The target is L-2,4-diaminobutyric acid acetyltransferase: MTAAQADLQIDRPRVADGAALWRIARDSEVLDLNSSYSYLLWCRDFAATSAVVRDGHGVPVGFITGYVRPDSPDTLLVWQVAVDGTYRGRGLAATLVDGLADRVARERGITILETTISPDNTASQRLFTSFAERRGARLEREVLFDTAVFPDGPHEPEVLYRIGPLSAGG

The starting binder is a nanobody, numbered sequentially along its chain: QVQLQESGGGLVQPGGSLRLSCIASGRTLGIISMGWFRQVPGKERTFVSGIKWKRGSTYYVNSVKGRFTISRDRAKNTVYLQMNSLKPEDTAVYYCAARDRLKGGGYWGQGTQVTVSS

Predicted structure:
């Protein structure tokens, strides 16, 4: 029995975490920064399908936000994953994806993880490809949102990564 | 805080060519892509072409692939759209656009008219 392997706890976010999530996204090089209001809503309304990792003072230093798709209740959609720059290189993003997927599979019965990734975001591409490999899951890709559907400026296509079936944490 | 100014529009016959330019000024550090949209009166603006600002990768709506080429000169903060083999359906006001990662929505120019008719 190894308590050291259970040392890294994936907490649910709370509303008080919203400012830290916003800051982490703002300081990233690749994530769109959404309104601070949206991070507060994620921390309230999607806490059960999202996670944070905290420093020794309880402040989030990484997060993953997601939701179970209303019309596809076997599917967890991951919205954003980000780790504070000073904590990168420690595997925290992978820990967040793995921990969230395990928790939501156990609690909600999801068997598929989806996310959208732009072609220029190679870090996210590696993160989710590696997740699929570790789970022995099939990874399918397709353009979900082509460039033409974005009304507010030039945007690369968003490619759907669909990963499953996930084991039930077994 | 970013201002975009287009130029190069005009009247051209079918099969002809035009080159649009757009100069960006102001606080441009957050720009991750620039490109072009076009608008026909009474309709929504629609995407034409974009270019990633740093890496230079390009993308196009299908109807202009092979006919339009987007490029940029980062030293001059300028994006270009070379429009060849122009068709009457390309007639529109062309707007330069810039996408900023840190600001919702984008920056837009005032537009330049392109008219393709005999």
């Amino acid at each position: 029995m190894t308590a050291a392997q259970a040392d890294l706890q994936i907490d649910r976010p709370r509303v008080a975490d919203g400012a830290a999530l916003w800051r982490i996204a703002r300081d990233s090089e690749v994530l769109d920064l959404n309104s601070s209001y949206s991070y507060l809503l994620w921390c309230r309304d999607f806490a059960a399908t999202s996670a944070v990792v905290r420093d020794g003072h309880g402040v989030p230093v990484g997060f993953i936000t997601g939701y179970v798709r209303p019309d596809s209740p076997d599917t967890l959609l991951v919205w954003q994953v980000a780790v504070d720059g000073t904590y990168r290189g420690r595997g925290l993003a992978a820990t967040l994806v793995d921990g969230l997927a395990d928790r939501v599979a156990r609690e909600r019965g999801i068997t598929i993880l989806e996310t959208t990734i732009s072609p220029d975001n190679t870090a996210s591409q590696r993160l989710f490809t590696s997740f699929a490999e570790r789970r022995g899951a099939r990874l399918e890709r397709e353009v979900l949102f082509d460039t033409a559907v974005f009304p507010d400026g030039p945007h690369e296509p968003e490619v759907l990564y669909r990963i499953g079936p996930l084991s039930a944490g077994g | 805080q970013v201002q975009l100014q287009e130029s190069g529009g005009g009247l051209v016959q079918p099969g002809g060519s035009l080159r649009l330019s757009c100069i960006a000024s102001g606080r441009t550090l957050g720009i991750i892509s620039m490109g072009w949209f076009r608008q026909v009166p009474g309709k929504e603006r629609t995407f034409v072409s974009g270019i990633k600002w740093k890496r230079g990768s390009t993308y196009y709506v299908n109807s202009v692939k092979g006919r339009f080429t987007i490029s940029r000169d980062r030293a001059k903060n300028t994006v270009y759209l070379q429009m060849n083999s122009l068709k009457p359906e390309d007639t529109a006001v062309y707007y330069c656009a810039a996408r900023d990662r840190l600001k919702g929505g984008g920056y837009w120019g005032q537009g330049t008219q392109v008219t393709v008719s005999s």

All structures and binding effects here are computed, not measured.

## Step 1: Binder Tyr59

Is the binder likely to gain or lose affinity with asparagine in place of Tyr59? It is predicted to lose a great deal. In CDR2, Tyr59 lies against the target's Thr147, Pro154, His155 and Glu156 and hydrogen-bonds to the His155 backbone. Asparagine is probably too small to cover this patch, although the variant yields no reliable bound structure to inspect. The starting design remains the baseline.

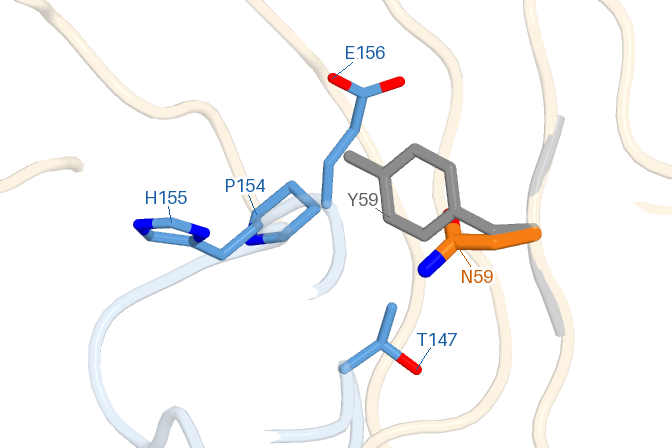
Asparagine (orange) in place of Tyr59 (gray), overlaid on the earlier pose, with target Thr147, Pro154, His155 and Glu156 (blue). Only one of the repeated predictions is pictured each time, with dashes for its possible hydrogen bonds; only those that persist from model to model count as bonds in the text.

## Step 2: Binder Gly50 and Tyr59

Will leucine in place of Gly50, with asparagine in place of Tyr59, let the binder engage more strongly? No, the prediction is weaker binding, so neither swap stays. Asn59 gives up the tyrosine's contacts and meets target Pro157 instead. Also in CDR2, Gly50 only grazes target Pro154, whereas Leu50 rests against Thr147, Pro154 and His155. The loss is smaller than with asparagine alone, suggesting that leucine partly covers the vacated surface.

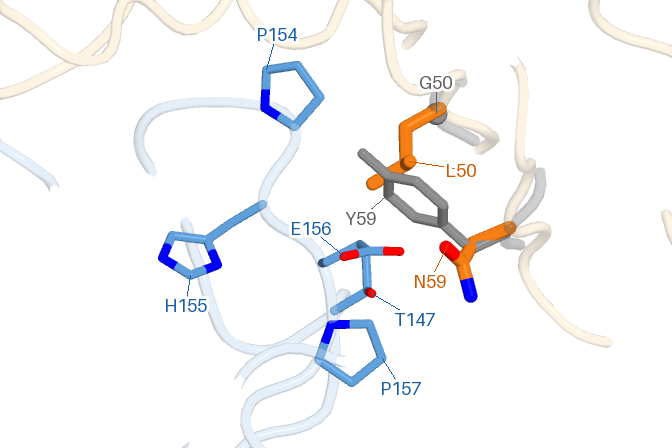
Leucine in place of Gly50 and asparagine in place of Tyr59, with target Thr147 and Pro154 through Pro157.

## Step 3: Binder Arg101 and Gly105

With proline in place of Arg101 and threonine in place of Gly105, should we expect binding to hold, rise or fall? It is expected to fall steeply, and the baseline stands. In CDR3, Arg101 hydrogen-bonds to the target backbone at Ala25, Arg26, Ser28, Leu31 and Leu33, while Gly105 hardly reaches target Asp152. Losing the arginine's network is the likelier cause, but the swaps come together and the variant cannot be placed with confidence.

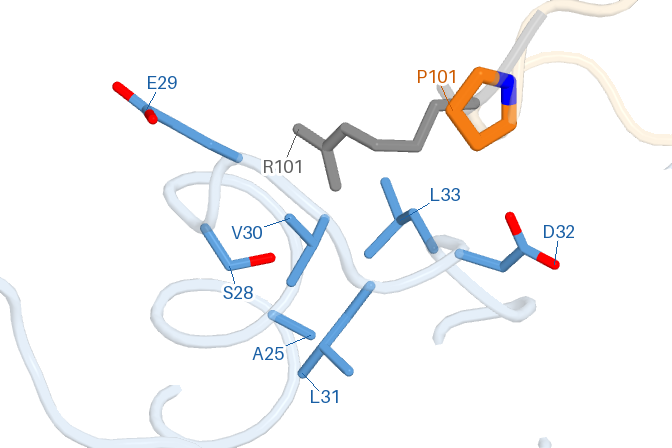
Proline in place of Arg101, overlaid on the earlier pose, with target Ala25 and Ser28 through Leu33.

## Step 4: Binder Tyr59

Would tryptophan in place of Tyr59 hurt how the binder sticks? No, it is predicted to have no real effect. Tryptophan covers the same target residues, keeps the bond to the His155 backbone and adds one to Thr147. Some contacts lapse elsewhere, including that of binder Phe47 with target Ala148. Another large aromatic ring apparently does the same job, and the baseline keeps its tyrosine.

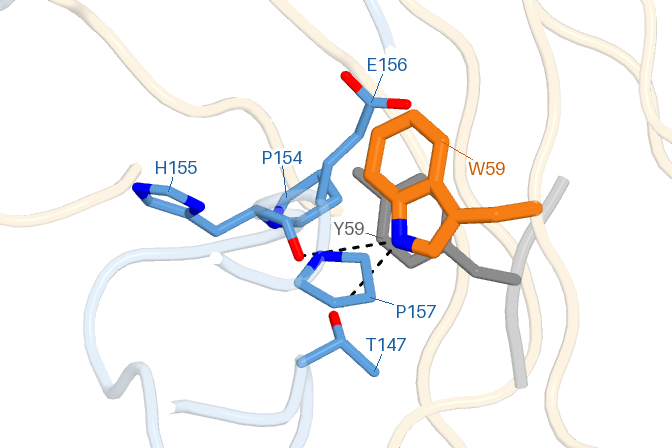
Tryptophan in place of Tyr59, with target Thr147 and Pro154 through Pro157.

## Step 5: Binder Met34

Is binding enhanced by glutamate in place of Met34? Yes, computed binding improves, and this variant becomes the baseline. Both residues at this CDR1 position only brush target Pro154. Elsewhere, binder Tyr59 gains a hydrogen bond to the Pro154 backbone, and binder Phe47 loses touch with target Ala148. The effect may be indirect, since glutamate's own contacts do not explain it.

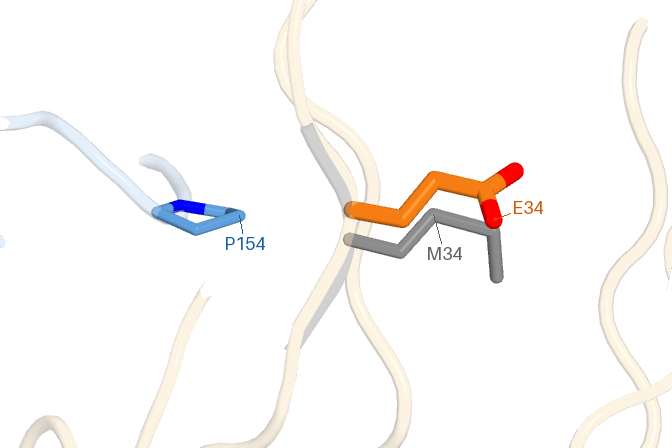
Glutamate in place of Met34, with target Pro154.

## Step 6: Binder Ser33 and Arg55

Is affinity likely to rise or fall with aspartate in place of Ser33 and lysine in place of Arg55? It is predicted to rise, and both swaps join the baseline. In CDR1, Asp33 still sits against target Pro154 but lacks serine's hydrogen bond to its backbone. In CDR2, Lys55 gives up arginine's bond to the target Asp120 backbone and just skims Asp120 and Thr122. These losses do not account for a gain, and neither swap can be credited alone.

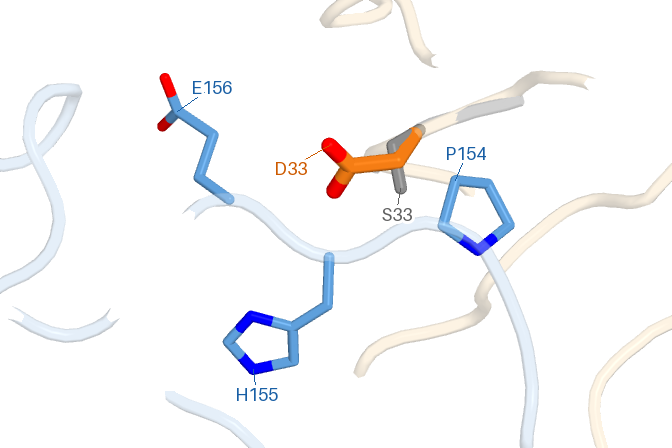
Aspartate in place of Ser33, with target Pro154, His155 and Glu156.

## Step 7: Binder Arg101

Will proline in place of Arg101, on its own, make the binder hold more strongly? No, modelled binding is far weaker, so arginine stays. Its hydrogen bonds to target Ala25, Arg26, Ser28, Leu31 and Leu33 vanish, leaving only glancing contact with Leu33 and Asp152. Proline has neither a backbone NH nor a side-chain donor, which probably leaves it unable to serve this site.

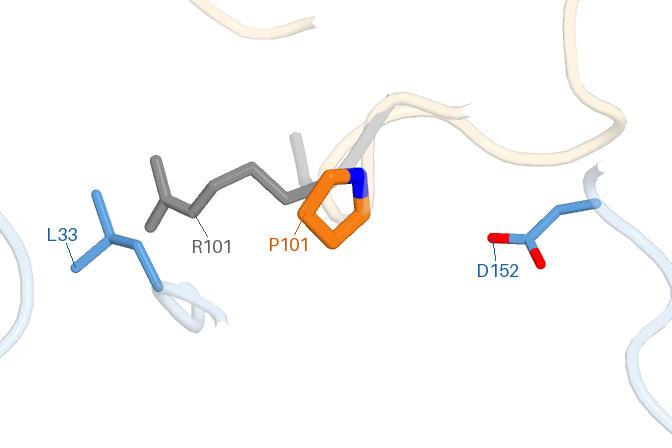
Proline in place of Arg101, with the old binder overlaid on the new pose beside target Leu33 and Asp152.

## Step 8: Binder Glu34 and Tyr59

Is a variant with aspartate in place of Glu34 and proline in place of Tyr59 expected to keep, gain or lose binding? A large loss is expected, and both swaps are dropped. Asp34 has no lasting target contact. The binder shifts, and Pro59 meets target Pro119 and Asp120 instead of the patch around His155. Removing the aromatic ring plausibly matters, though the swaps are not tested separately.

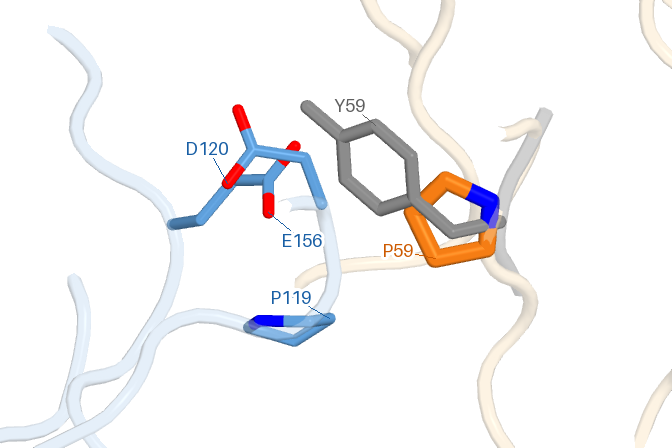
Proline in place of Tyr59, with the old binder overlaid on the new pose beside target Pro119, Asp120 and Glu156.

## Step 9: Binder Asp33 and Ser57

Would tyrosine in place of Asp33, with isoleucine in place of Ser57, hurt binding? Yes, it is predicted to hurt badly, and the baseline is unchanged. Tyr33 extends beyond target Pro154 to His155 and Glu156. In CDR2, Ile57 leans on target Asp120, where serine only skirts Glu156. However, binder Phe47 and Tyr59 both lose their hold on Pro154, so the added bulk may displace more useful contacts.

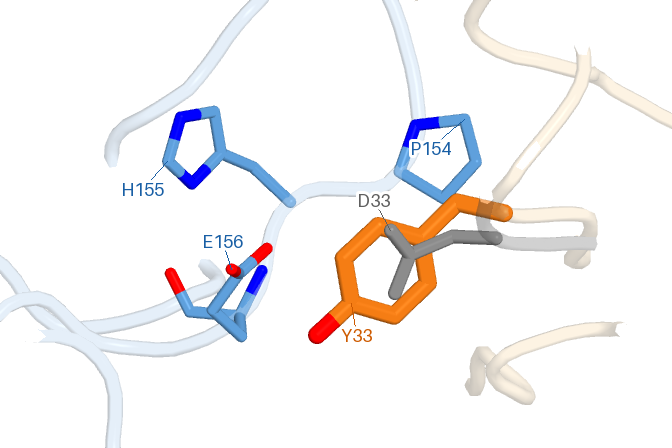
Tyrosine in place of Asp33, with target Pro154, His155 and Glu156.

## Step 10: Binder Asp33

Does valine in place of Asp33 enhance binding? No, predicted binding is greatly diminished, so aspartate stays. Asp33 rests on target Pro154, but no dependable complex emerges with valine. The position may prefer a small polar residue, such as serine or aspartate, to a branched hydrophobic one.

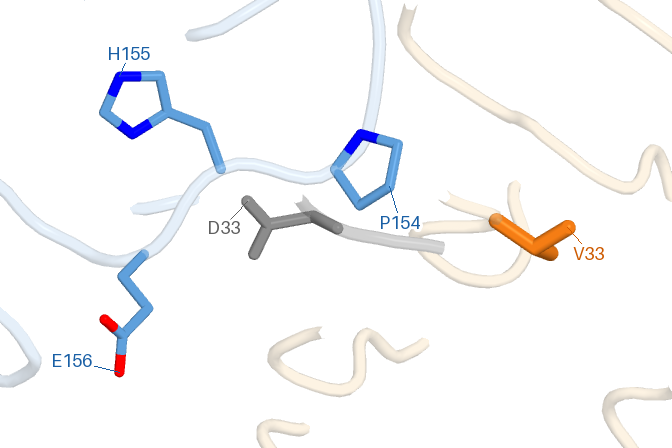
Valine in place of Asp33, overlaid on the earlier pose, with target Pro154, His155 and Glu156.

## Step 11: Binder Arg101

Is glutamine in place of Arg101 likely to add affinity or cost it? The predicted cost is large, and the swap is set aside. Glutamine preserves the bonds to the target backbone at Ala25, Arg26, Leu31 and Leu33, but loses the Ser28 bond and the packing against Glu29 and Val30. Arginine's reach and charge probably both count: a target helix ends here, and the exposed carbonyls at such an end suit a positive group.

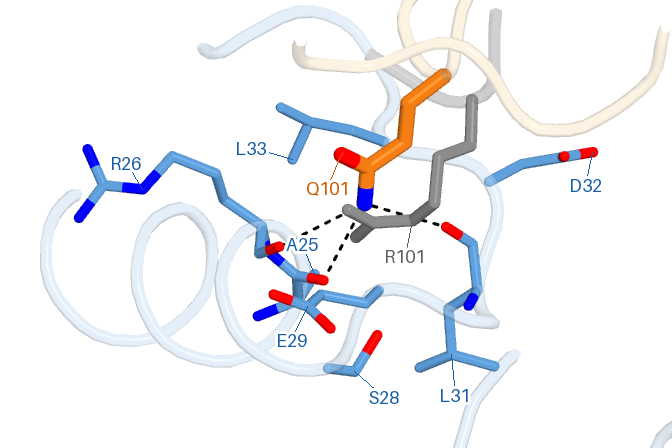
Glutamine in place of Arg101, with target residues including Ala25, Arg26, Ser28, Leu31 and Leu33.

## Step 12: Binder Tyr59

Will asparagine in place of Tyr59 let the current baseline engage more strongly? No, much less strongly in the prediction, so tyrosine is retained. Asn59 hydrogen-bonds to target Thr147 but loses the ring's packing and the bond to the His155 backbone. A small polar contact seems a poor substitute for the broad surface of tyrosine or tryptophan.

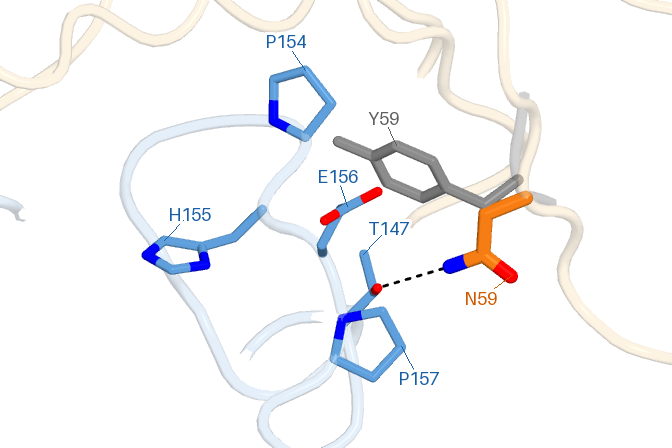
Asparagine in place of Tyr59, with target Thr147 and Pro154 through Pro157.

## Step 13: Binder Lys52

Should binding hold, improve or decline with leucine in place of Lys52? It is expected to decline sharply, and lysine stays. This CDR2 lysine forms salt bridges with target Asp120 and Glu156, whereas leucine merely lies against Glu156. Binder Tyr59 also comes away from target Pro154 and His155. A positive charge between the acidic side chains probably helps seat the whole loop.

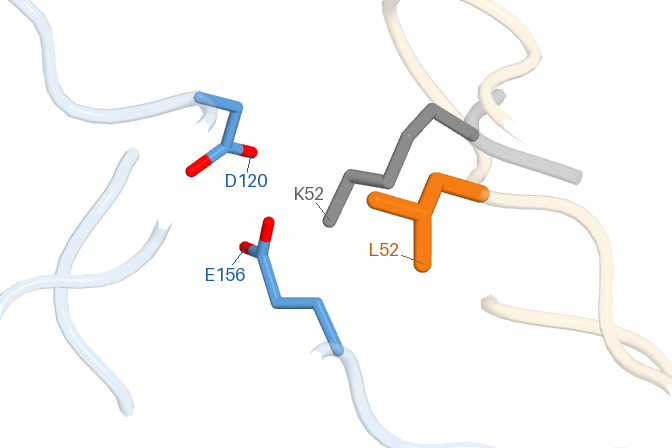
Leucine in place of Lys52, with target Asp120 and Glu156.

## Step 14: Binder Leu29

Would glutamate in place of Leu29 weaken the binder's grip? No, it is actually predicted to help, and the swap enters the baseline. Neither residue at this CDR1 position makes sustained contact with the target, so the contacts offer no explanation. A change in the loop's shape or charge is one possibility.

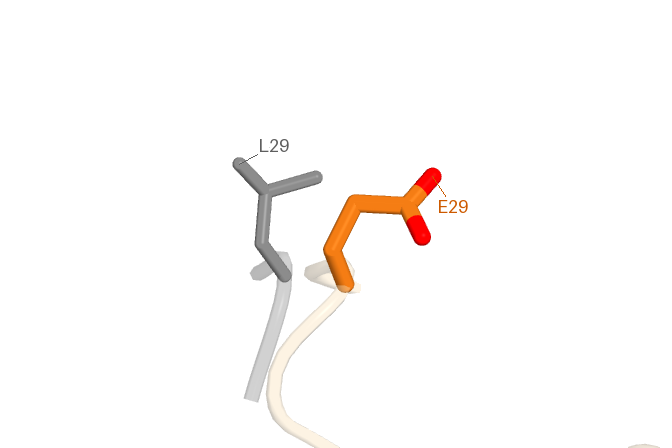
Glutamate in place of binder Leu29, with no target residue near enough to draw.

## Step 15: Binder Gly35 and Arg99

Is binding enhanced by tyrosine in place of Gly35 together with tryptophan in place of Arg99? No, computed binding is diminished, and neither is kept. In CDR1, where glycine scarcely meets target Pro154, Tyr35 hydrogen-bonds to Glu156. In CDR3, Trp99 still lies along target Gly153 through His155, but trades arginine's salt bridge to Asp32 for a hydrogen bond. The binder also shifts, bringing its Asp33 near target Asp120 and Glu156, where like charges may repel. Either swap could be responsible.

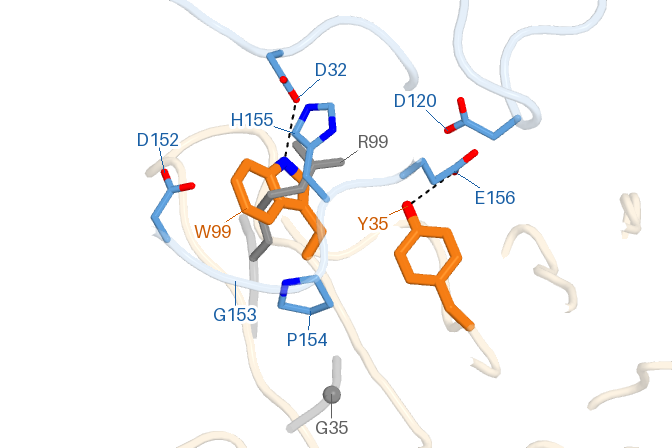
Tyrosine in place of Gly35 and tryptophan in place of Arg99, with target Asp32, Asp120 and Asp152 through Glu156.

## Step 16: Binder Arg101

Is the binder likely to gain or lose affinity with valine in place of Arg101? It is predicted to lose heavily, so the baseline holds. Valine keeps the backbone-to-backbone bond with target Leu33 and touches Asp32, but the bonds to Ala25, Arg26, Ser28 and Leu31 disappear. As with glutamine, preserving the main-chain link appears insufficient without the long, charged side chain.

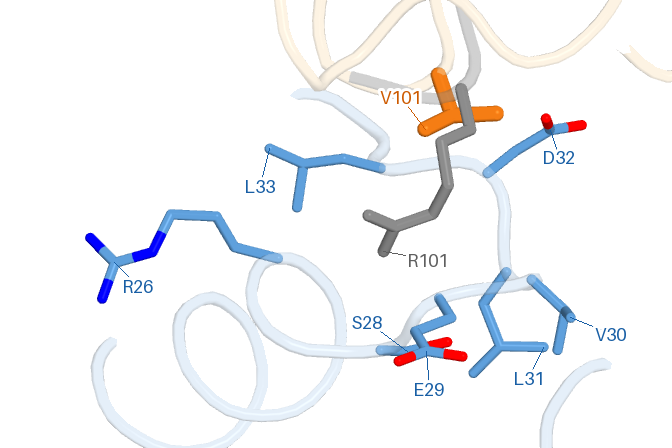
Valine in place of Arg101, with target Arg26 and Ser28 through Leu33.

## Step 17: Binder Arg99

Will glutamine in place of Arg99 strengthen the binder's engagement? No, modelled binding is weaker, and arginine remains. Glutamine still touches target Pro154, but loses the bond to its backbone, the packing against Gly153 and His155, and the salt bridge with Asp32. The tryptophan variant also lacks that bridge, which suggests that a positive charge is useful here.

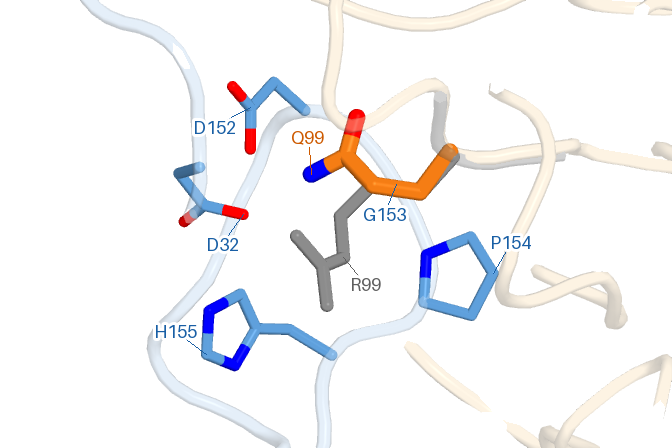
Glutamine in place of Arg99, with target Asp32 and Asp152 through His155.

## The resulting design

The best design has glutamate in place of Leu29, aspartate in place of Ser33, glutamate in place of Met34 and lysine in place of Arg55. Its predicted binding is far better than that of the starting nanobody, and its interface is modelled with confidence.

Its sequence is: QVQLQESGGGLVQPGGSLRLSCIASGRTEGIIDEGWFRQVPGKERTFVSGIKWKKGSTYYVNSVKGRFTISRDRAKNTVYLQMNSLKPEDTAVYYCAARDRLKGGGYWGQGTQVTVSS

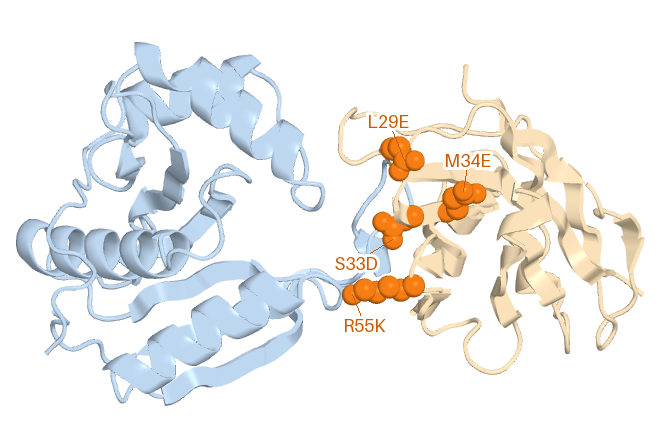
The final complex, with the target in pale blue, the binder in pale orange and side chains that differ from the start as orange spheres.

## What this target wants

The predictions favor a binder that surrounds the target loop at Pro154 with aromatic side chains. Framework residues Phe37, Phe47 and Trp108 contribute, though none is varied here. Binder position 59 does best with a large ring, either tyrosine or tryptophan.

They also favor well-placed positive charges on the binder: Arg101 at the target backbone between Ala25 and Leu33, Lys52 beside target Asp120 and Glu156, and Arg99 at target Asp32. Binder position 33 appears to suit a small polar residue, with aspartate favored in combination with Lys55. Glutamates at binder positions 29 and 34 improve predicted binding despite little or no direct contact.

The predictions argue against neutral replacements for the binder's Lys52, Arg99 or Arg101, against asparagine at 59 and against valine at 33. Proline at 59 and tyrosine at 33 or 35 also look risky, although each appears only alongside another swap.